Designing a nanobody against a helical face of UbiX

The site on the flavin prenyltransferase UbiX, from the Terrabacteria group, posed a problem of mixed chemistry. Its largely helical surface placed leucines and a valine among acidic and basic side chains, so a binder had to cover nonpolar patches while accommodating the charges beside them.

Target sequence: MDSDRNRREEMRIIAGVTGATGVIMSYYLLKALKSIEGCEVYLILSDGAKLTWELESSIPLEEMVELADHVYDERDLAAPVSSGSFVTDGMIVLPCSMKTLAGIASGYAENLIVRAADVCMKEGRKVVLVPREMPFGKIHIRNMKEASELGCVIVPPVLTFYNSPGTIEDMINHIVGKILLQFGISYDKFIPWTGEPEKKC

Starting nanobody, 117 residues: EVQLVESGGGLVQPGRSLTLSCAASGFSVSSELMGWYRQAPGKQRELVAAILYEATGYADSVKGRFTISRDNAKNSIYLQMNSLRPEDTALYYCAAKNLKEWSKRYWGQGTQVTVSS

A model of the two together, with the target as the first chain:
Amino acid sequence: MDSDRNRREEMRIIAGVTGATGVIMSYYLLKALKSIEGCEVYLILSDGAKLTWELESSIPLEEMVELADHVYDERDLAAPVSSGSFVTDGMIVLPCSMKTLAGIASGYAENLIVRAADVCMKEGRKVVLVPREMPFGKIHIRNMKEASELGCVIVPPVLTFYNSPGTIEDMINHIVGKILLQFGISYDKFIPWTGEPEKKC
Amino acid sequence: EVQLVESGGGLVQPGRSLTLSCAASGFSVSSELMGWYRQAPGKQRELVAAILYEATGYADSVKGRFTISRDNAKNSIYLQMNSLRPEDTALYYCAAKNLKEWSKRYWGQGTQVTVSS
Repeated sequence: MDSDRNRREEMRIIAGVTGATGVIMSYYLLKALKSIEGCEVYLILSDGAKLTWELESSIPLEEMVELADHVYDERDLAAPVSSGSFVTDGMIVLPCSMKTLAGIASGYAENLIVRAADVCMKEGRKVVLVPREMPFGKIHIRNMKEASELGCVIVPPVLTFYNSPGTIEDMINHIVGKILLQFGISYDKFIPWTGEPEKKC
Repeated sequence: EVQLVESGGGLVQPGRSLTLSCAASGFSVSSELMGWYRQAPGKQRELVAAILYEATGYADSVKGRFTISRDNAKNSIYLQMNSLRPEDTALYYCAAKNLKEWSKRYWGQGTQVTVSS
């Protein structure tokens, strides 16, 4: 009931991780995806992501990497995810650096993350970008507009309070839940807005 | 056998500069995650600077003052430390991590940097 069942109804998600603050959010994304039966994760790490992880994360990078089913370096342009004939359900870039956003918006696919996004867009597969920068410059906004017109979904890592977060982890899991909603995936750590606040009676 | 040998530490006055060197053997520095860490007395070891291919990164406390660099021909990395402060006093370690082959860091013996008048 394991790998053979996955082959018939398997969901394949590409996760690109790039160099922007908040790379730890990708750990929580991968934990969420690993909890989903039949979901196979194809992780791509940029050099910037690896460096940012070492600078800001207390969790060993190996623990994040071990949550994925397949792991690729951003230079591996021969990886299966670089080909449209390798069928996937789409891609998440979390965090999405302004460099990666620009590459996707312009079609300049010099690395596997931008190449995989390009393949997903060409094949009509969902691409969710989680751009992280503050403040946004005019060119960043223009690139987000261009990426959106190409069919990407822009999910900024915005804090919410209606879900009564008690921890930073709660806030991250809410962002992860918003991302997963784009793929029709229910996430038990996501508290949707119901029209009434969850807060203190 | 992987070996990392630091050199260049010493006693310097505040405001002055110092360059640390780390010579590597048993692997190539050109494609590995290389870094400088430091440990002050009574403190935990902390990452100071890292380099992987063309990407570099720095701890906030040293940004603008320290520069990591690599010389592939000498199989070495360097830490240029400018505008040194007393709080930069620490034992400085070179480290290497190969994300494909090694799950843990390899450390050098350390070189002492003391910044005092």

Residues are numbered sequentially along each chain, without an antibody numbering scheme. Every structure and outcome here was computed, and none came from an assay. Each variant was made from the best design so far, the incumbent, and compared with it.

In the starting model, target E54 met binder L33, Y37, L47, K97 and R105. Binder L33, L52 and A55 surrounded target L51, while binder Y53 reached target D47 and R75, and binder L99 lay against target K50 and L61.

The first variant combined L52H and A55F in CDR2 with K97Q and R105N in CDR3, and judged against the incumbent, its predicted binding was greatly diminished. Binder L52 had rested on target D47, K50 and L51, and A55 on target L51. Both basic residues had formed salt bridges to target E54, and K97 another to target E62. The variant could not be placed reliably, so lost charge pairing and crowding in CDR2 were both possible causes.

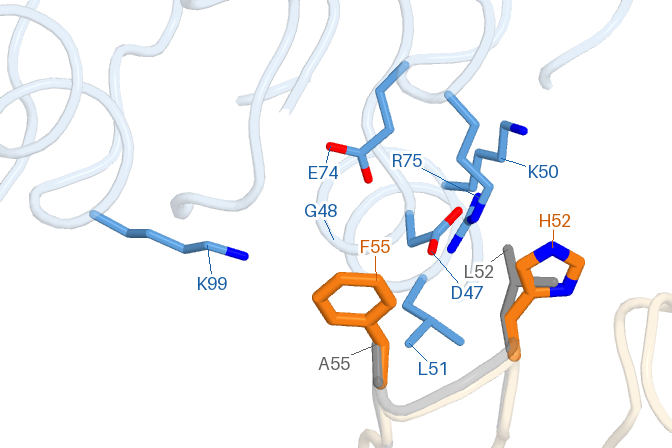
L52H and A55F laid onto the earlier pose near target D47, K50 and L51, with old side chains gray, new ones orange and target residues blue. Throughout, dashed lines are the polar contacts of just the one model drawn; the text follows the consensus of the predictions, so the two can differ.

Versus the incumbent, L33Y in CDR1 with T56G in CDR2 was predicted to bind far worse. Binder L33 had sat against target L51 and E54, whereas T56 only grazed target L51. No dependable complex emerged. The tyrosine may have fitted poorly, or the glycine may have loosened its loop.

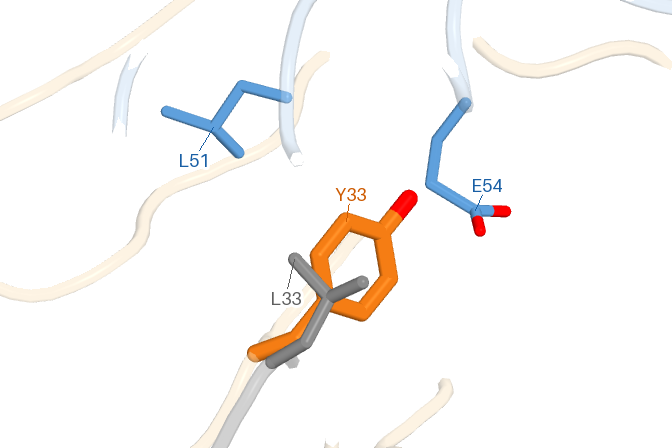
L33Y beside target L51 and E54.

For I51W in CDR2 with R105H, the prediction was weakened binding. The salt bridge from binder position 105 to target E54 became a hydrogen bond, and the new tryptophan skimmed target L51 just as isoleucine had. Binder W102 picked up contacts with target L45 and V65, apparently too little to compensate.

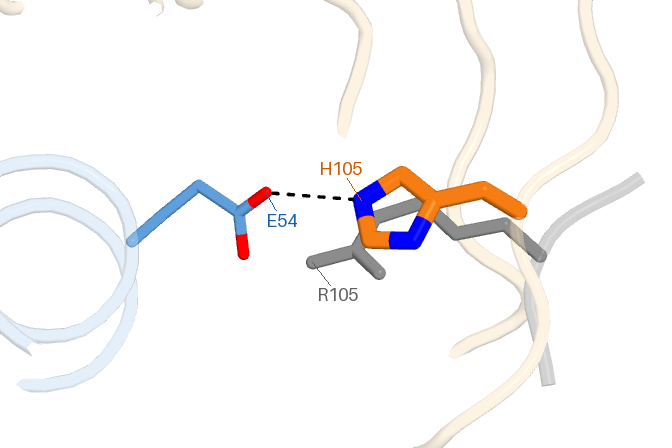
R105H beside target E54.

Variant L33D with Y53F behaved in the model as a severely compromised binder, with no trustworthy placement. Aspartate put a negative charge where leucine had met target L51 and E54, plausibly trading nonpolar contact for repulsion. The effect of removing the CDR2 tyrosine's hydroxyl near target D47 and R75 could not be separated from this.

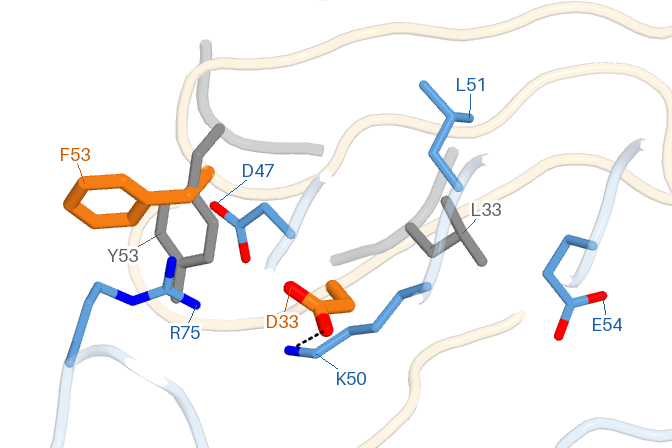
L33D and Y53F with target D47, K50, L51, E54 and R75.

Incorporating L52D and A55V was predicted to reduce affinity sharply. The binding geometry became uncertain, but the leucine's former contacts suggested a reason: aspartate would lie near acidic target D47 and offer little cover to target L51. Valine, replacing an alanine against that same target leucine, may also have contributed.

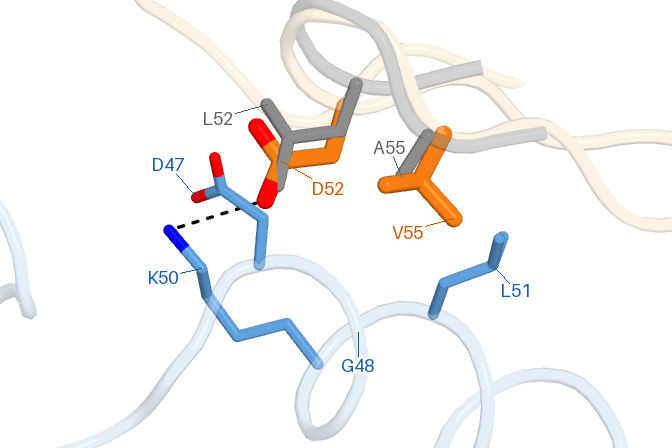
L52D and A55V near target D47, G48, K50 and L51.

Judged against the incumbent, L33I with the CDR2 edits Y58S and A59W gave diminished predicted binding. Isoleucine only brushed target L51 and lost the leucine's contact with target E54, suggesting that shape mattered as well as hydrophobicity. Binder positions 58 and 59 stayed at the fringe of target L55. The bridge from binder K97 to target E62 and the contact of binder L99 with target K50 disappeared, although binder W102 reached target L61 and E62.

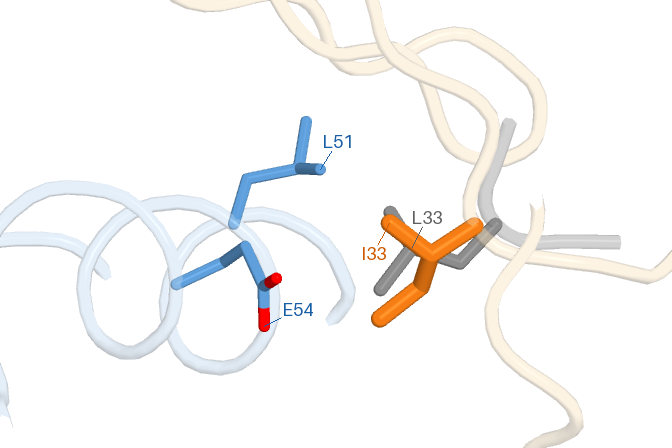
L33I beside target L51 and E54.

Versus the incumbent, still the starting design, A55T and G57A in CDR2 with L99M in CDR3 were predicted to bind better. Threonine kept the contact with target L51 and added target D47. Alanine settled against target L51 and L55, which glycine had hardly reached. Methionine held target K50 but gave up target L61, which binder W102 now met along with target L45, and binder L33 gained target K50. The small CDR2 additions plausibly filled spare room, though no edit was tested alone. All three were carried forward.

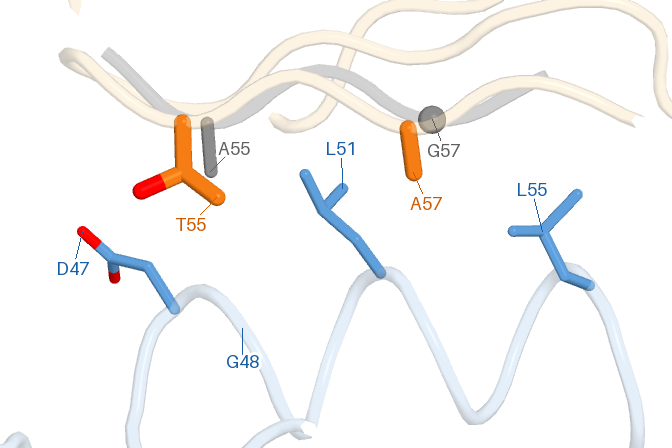
A55T and G57A with target D47, G48, L51 and L55.

For Y53D and T55S in CDR2 with W102N and S103Y in CDR3, modelled binding was weaker than the new incumbent's. Aspartate exchanged the tyrosine's contact with target R75 for a like charge near target D47, and serine kept only a glancing contact with target L51. Asparagine retained only target V65, while the new tyrosine took over the tryptophan's patch of target L45, K50, L61 and V65 and hydrogen bonded to that lysine. Binder K97 leaned onto target E54 but lost its bridge to target E62, and binder L33 and M99 left target L51 and K50, respectively. Refilling the patch apparently did not offset these losses.

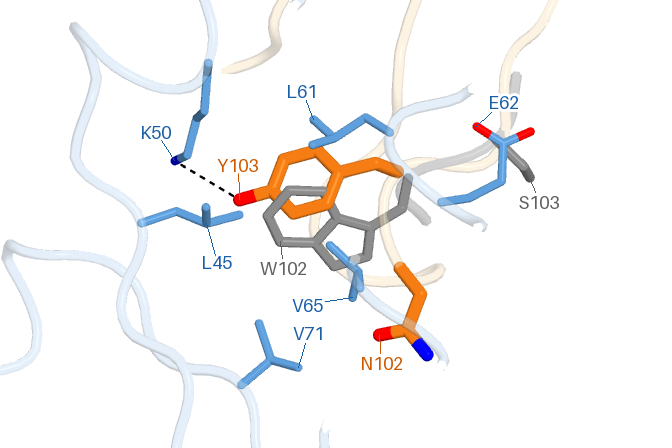
W102N and S103Y among target L45, K50, L61, E62 and V65.

Variant I51W with W102E behaved as a much poorer binder in the prediction, which gave no convincing arrangement. Binder I51 had made little contact, but W102 had covered target L45, K50, L61 and V65. Glutamate probably suited that mostly nonpolar patch badly, although tryptophan at position 51 had now appeared in two losing variants.

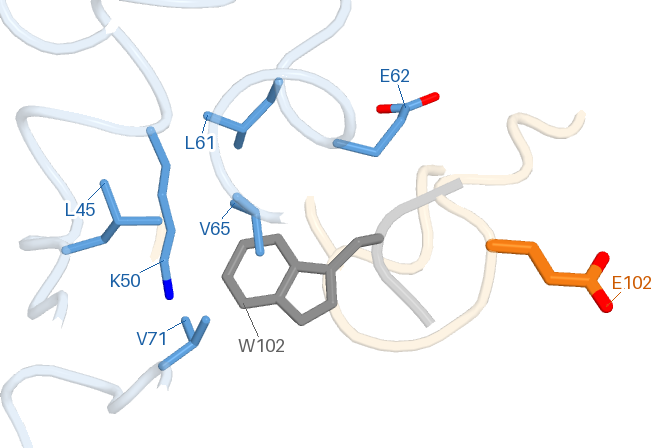
W102E laid onto the earlier pose near target L45, K50, L61, E62 and V65.

Incorporating Y53I, Y58V, A59V and S103R was expected to lower affinity greatly. Binder Y53 had lain against target R75 and S103 against target E62, while Y58 and A59 scarcely met target L55. Arginine might have paired with the glutamate, but without a reliable structure the contacts could not explain the result.

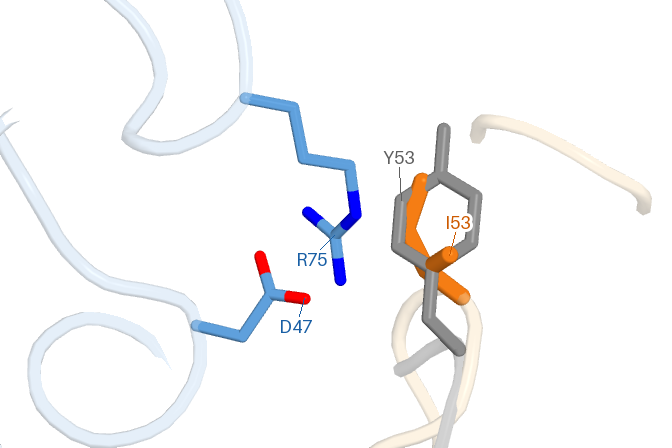
Y53I beside target D47 and R75.

Judged against the incumbent, Y53H with W102L conferred improved predicted binding. Where tyrosine had contacted only target R75, histidine lay against both target D47 and R75 and hydrogen bonded to each, as suits a ring that can both donate and accept. Leucine covered target E62 and V65 in place of the tryptophan's broader patch. The new hydrogen bonds were a plausible source of the gain, but the edits were not separated, and both entered the incumbent.

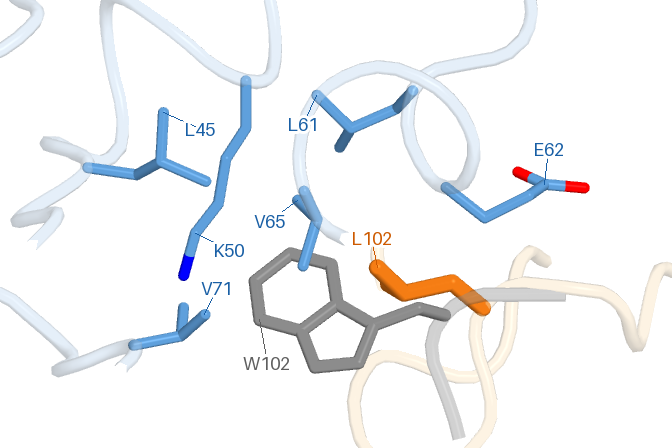
W102L among target L45, K50, L61, E62 and V65.

Versus that incumbent, S31E and L33F in CDR1, together with T56I and R105F, were predicted to bind better. Binder F33 kept contact with target L51 and E54 but not K50, and F105 lay against target E54 in place of the salt bridge. Binder position 31 still had no steady partner, and position 56 still only grazed target L51. Binder M99 gained target E54, while framework Y37 lost its hydrogen bond to it and binder A57 left target L55. Packing around the glutamate may have substituted for polar pairing, though the contacts did not clearly explain the gain. All four edits were kept.

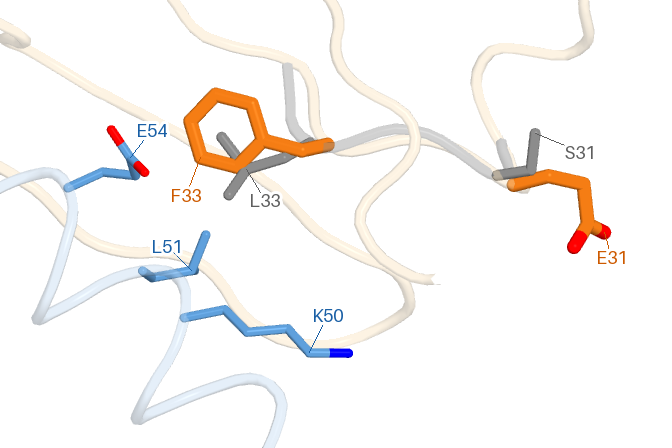
L33F and S31E with target K50, L51 and E54.

For L52N, I56T and L102F, the computed result was greatly weakened binding, and the complex could not be modelled with confidence. Asparagine put a polar amide where leucine had covered target D47, K50 and L51. Phenylalanine may have fitted poorly where binder L102 had by then met target L61, E62 and V65. The reversion at position 56 involved only a marginal contact.

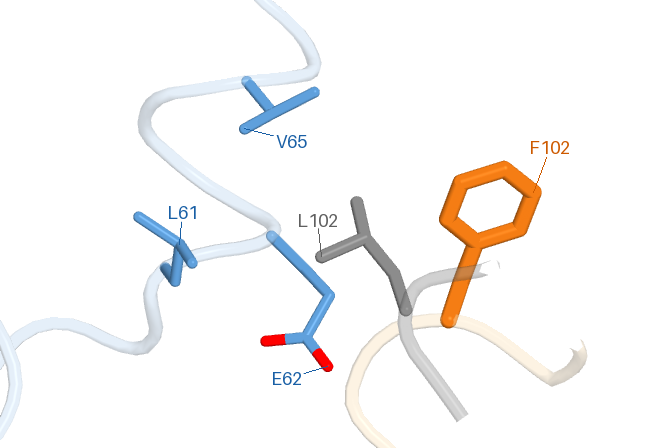
L102F laid onto the earlier pose beside target L61, E62 and V65.

Variant F33Y, L52F, T55D and F105R behaved in the model as a far weaker binder. Tyrosine preserved the contacts at binder position 33, but F52 lost target L51, and D55 brought a like charge close to target D47. Binder H53 parted from target R75, and framework L47 from target E54. Salt bridges from binder R105 and K97 to target E54 did not rescue the variant, suggesting that disruption around CDR2 outweighed them.

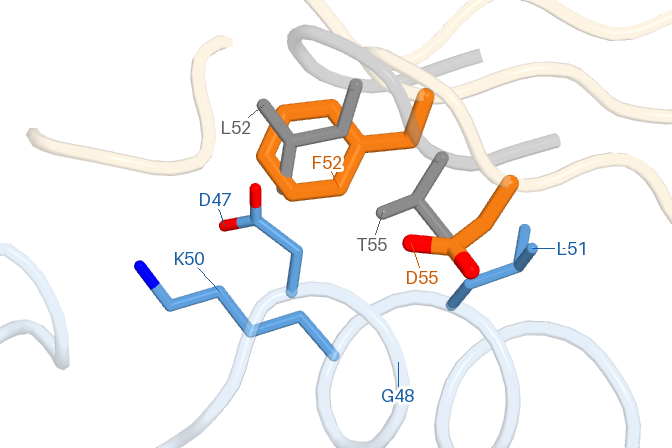
L52F and T55D near target D47, G48, K50 and L51.

Incorporating L52V and F105Y was predicted to reduce affinity by a wide margin. The shorter valine kept target D47 and L51 but no longer reached target K50, while tyrosine replaced the phenylalanine's packing against target E54 with a hydrogen bond. Either the lost reach or the cost of taking a hydroxyl out of water could have been responsible.

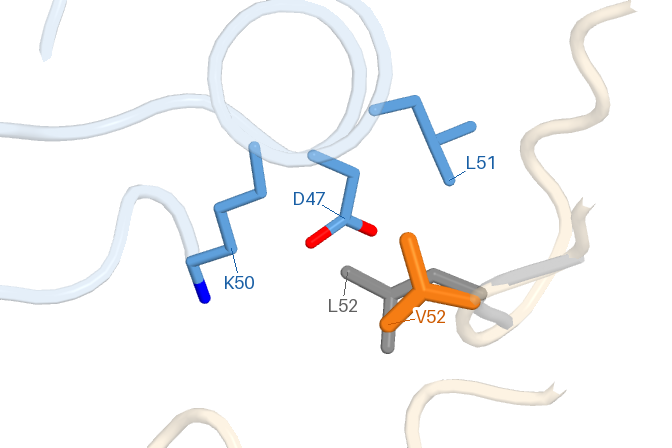
L52V beside target D47, K50 and L51.

The best design overall came from the twelfth variant and carried S31E, L33F, Y53H, A55T, T56I, G57A, L99M, W102L and R105F. Its interface was modelled with confidence, and its predicted binding was far better than the starting design's.

Final sequence: EVQLVESGGGLVQPGRSLTLSCAASGFSVSEEFMGWYRQAPGKQRELVAAILHETIAYADSVKGRFTISRDNAKNSIYLQMNSLRPEDTALYYCAAKNMKELSKFYWGQGTQVTVSS

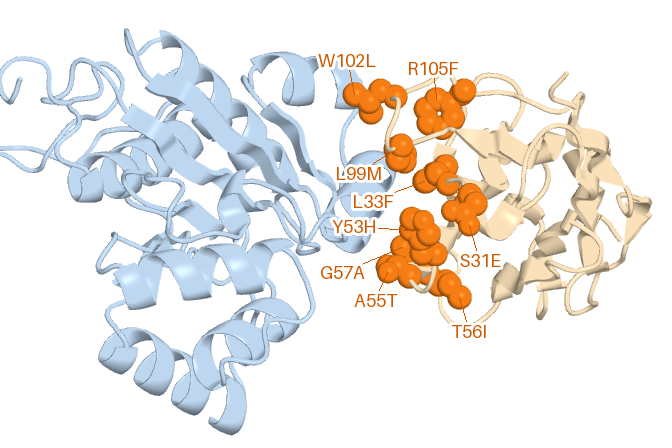
The whole final complex, with the target pale blue, the binder pale orange and side chains that differ from the start as orange spheres.

The predictions favored nonpolar cover over target L51 and E54, supplied by binder F33, L47, L52, A57, M99 and F105. Every variant that replaced binder L52 fared far worse, though always alongside other edits. Around this core they favored histidine at binder position 53 to hydrogen bond with target D47 and R75, threonine at 55, lysine at 97 to pair with target E62, and leucine at 102 against target L61, E62 and V65. They disfavored variants with aspartate at binder positions 33, 52, 53 or 55, all near target acids, as well as those with tyrosine at 33 or 105, tryptophan at 51, or asparagine, glutamate or phenylalanine at 102. These preferences came from combined edits, but together they pointed to close packing and well-placed hydrogen bonds, with no requirement for a salt bridge to target E54.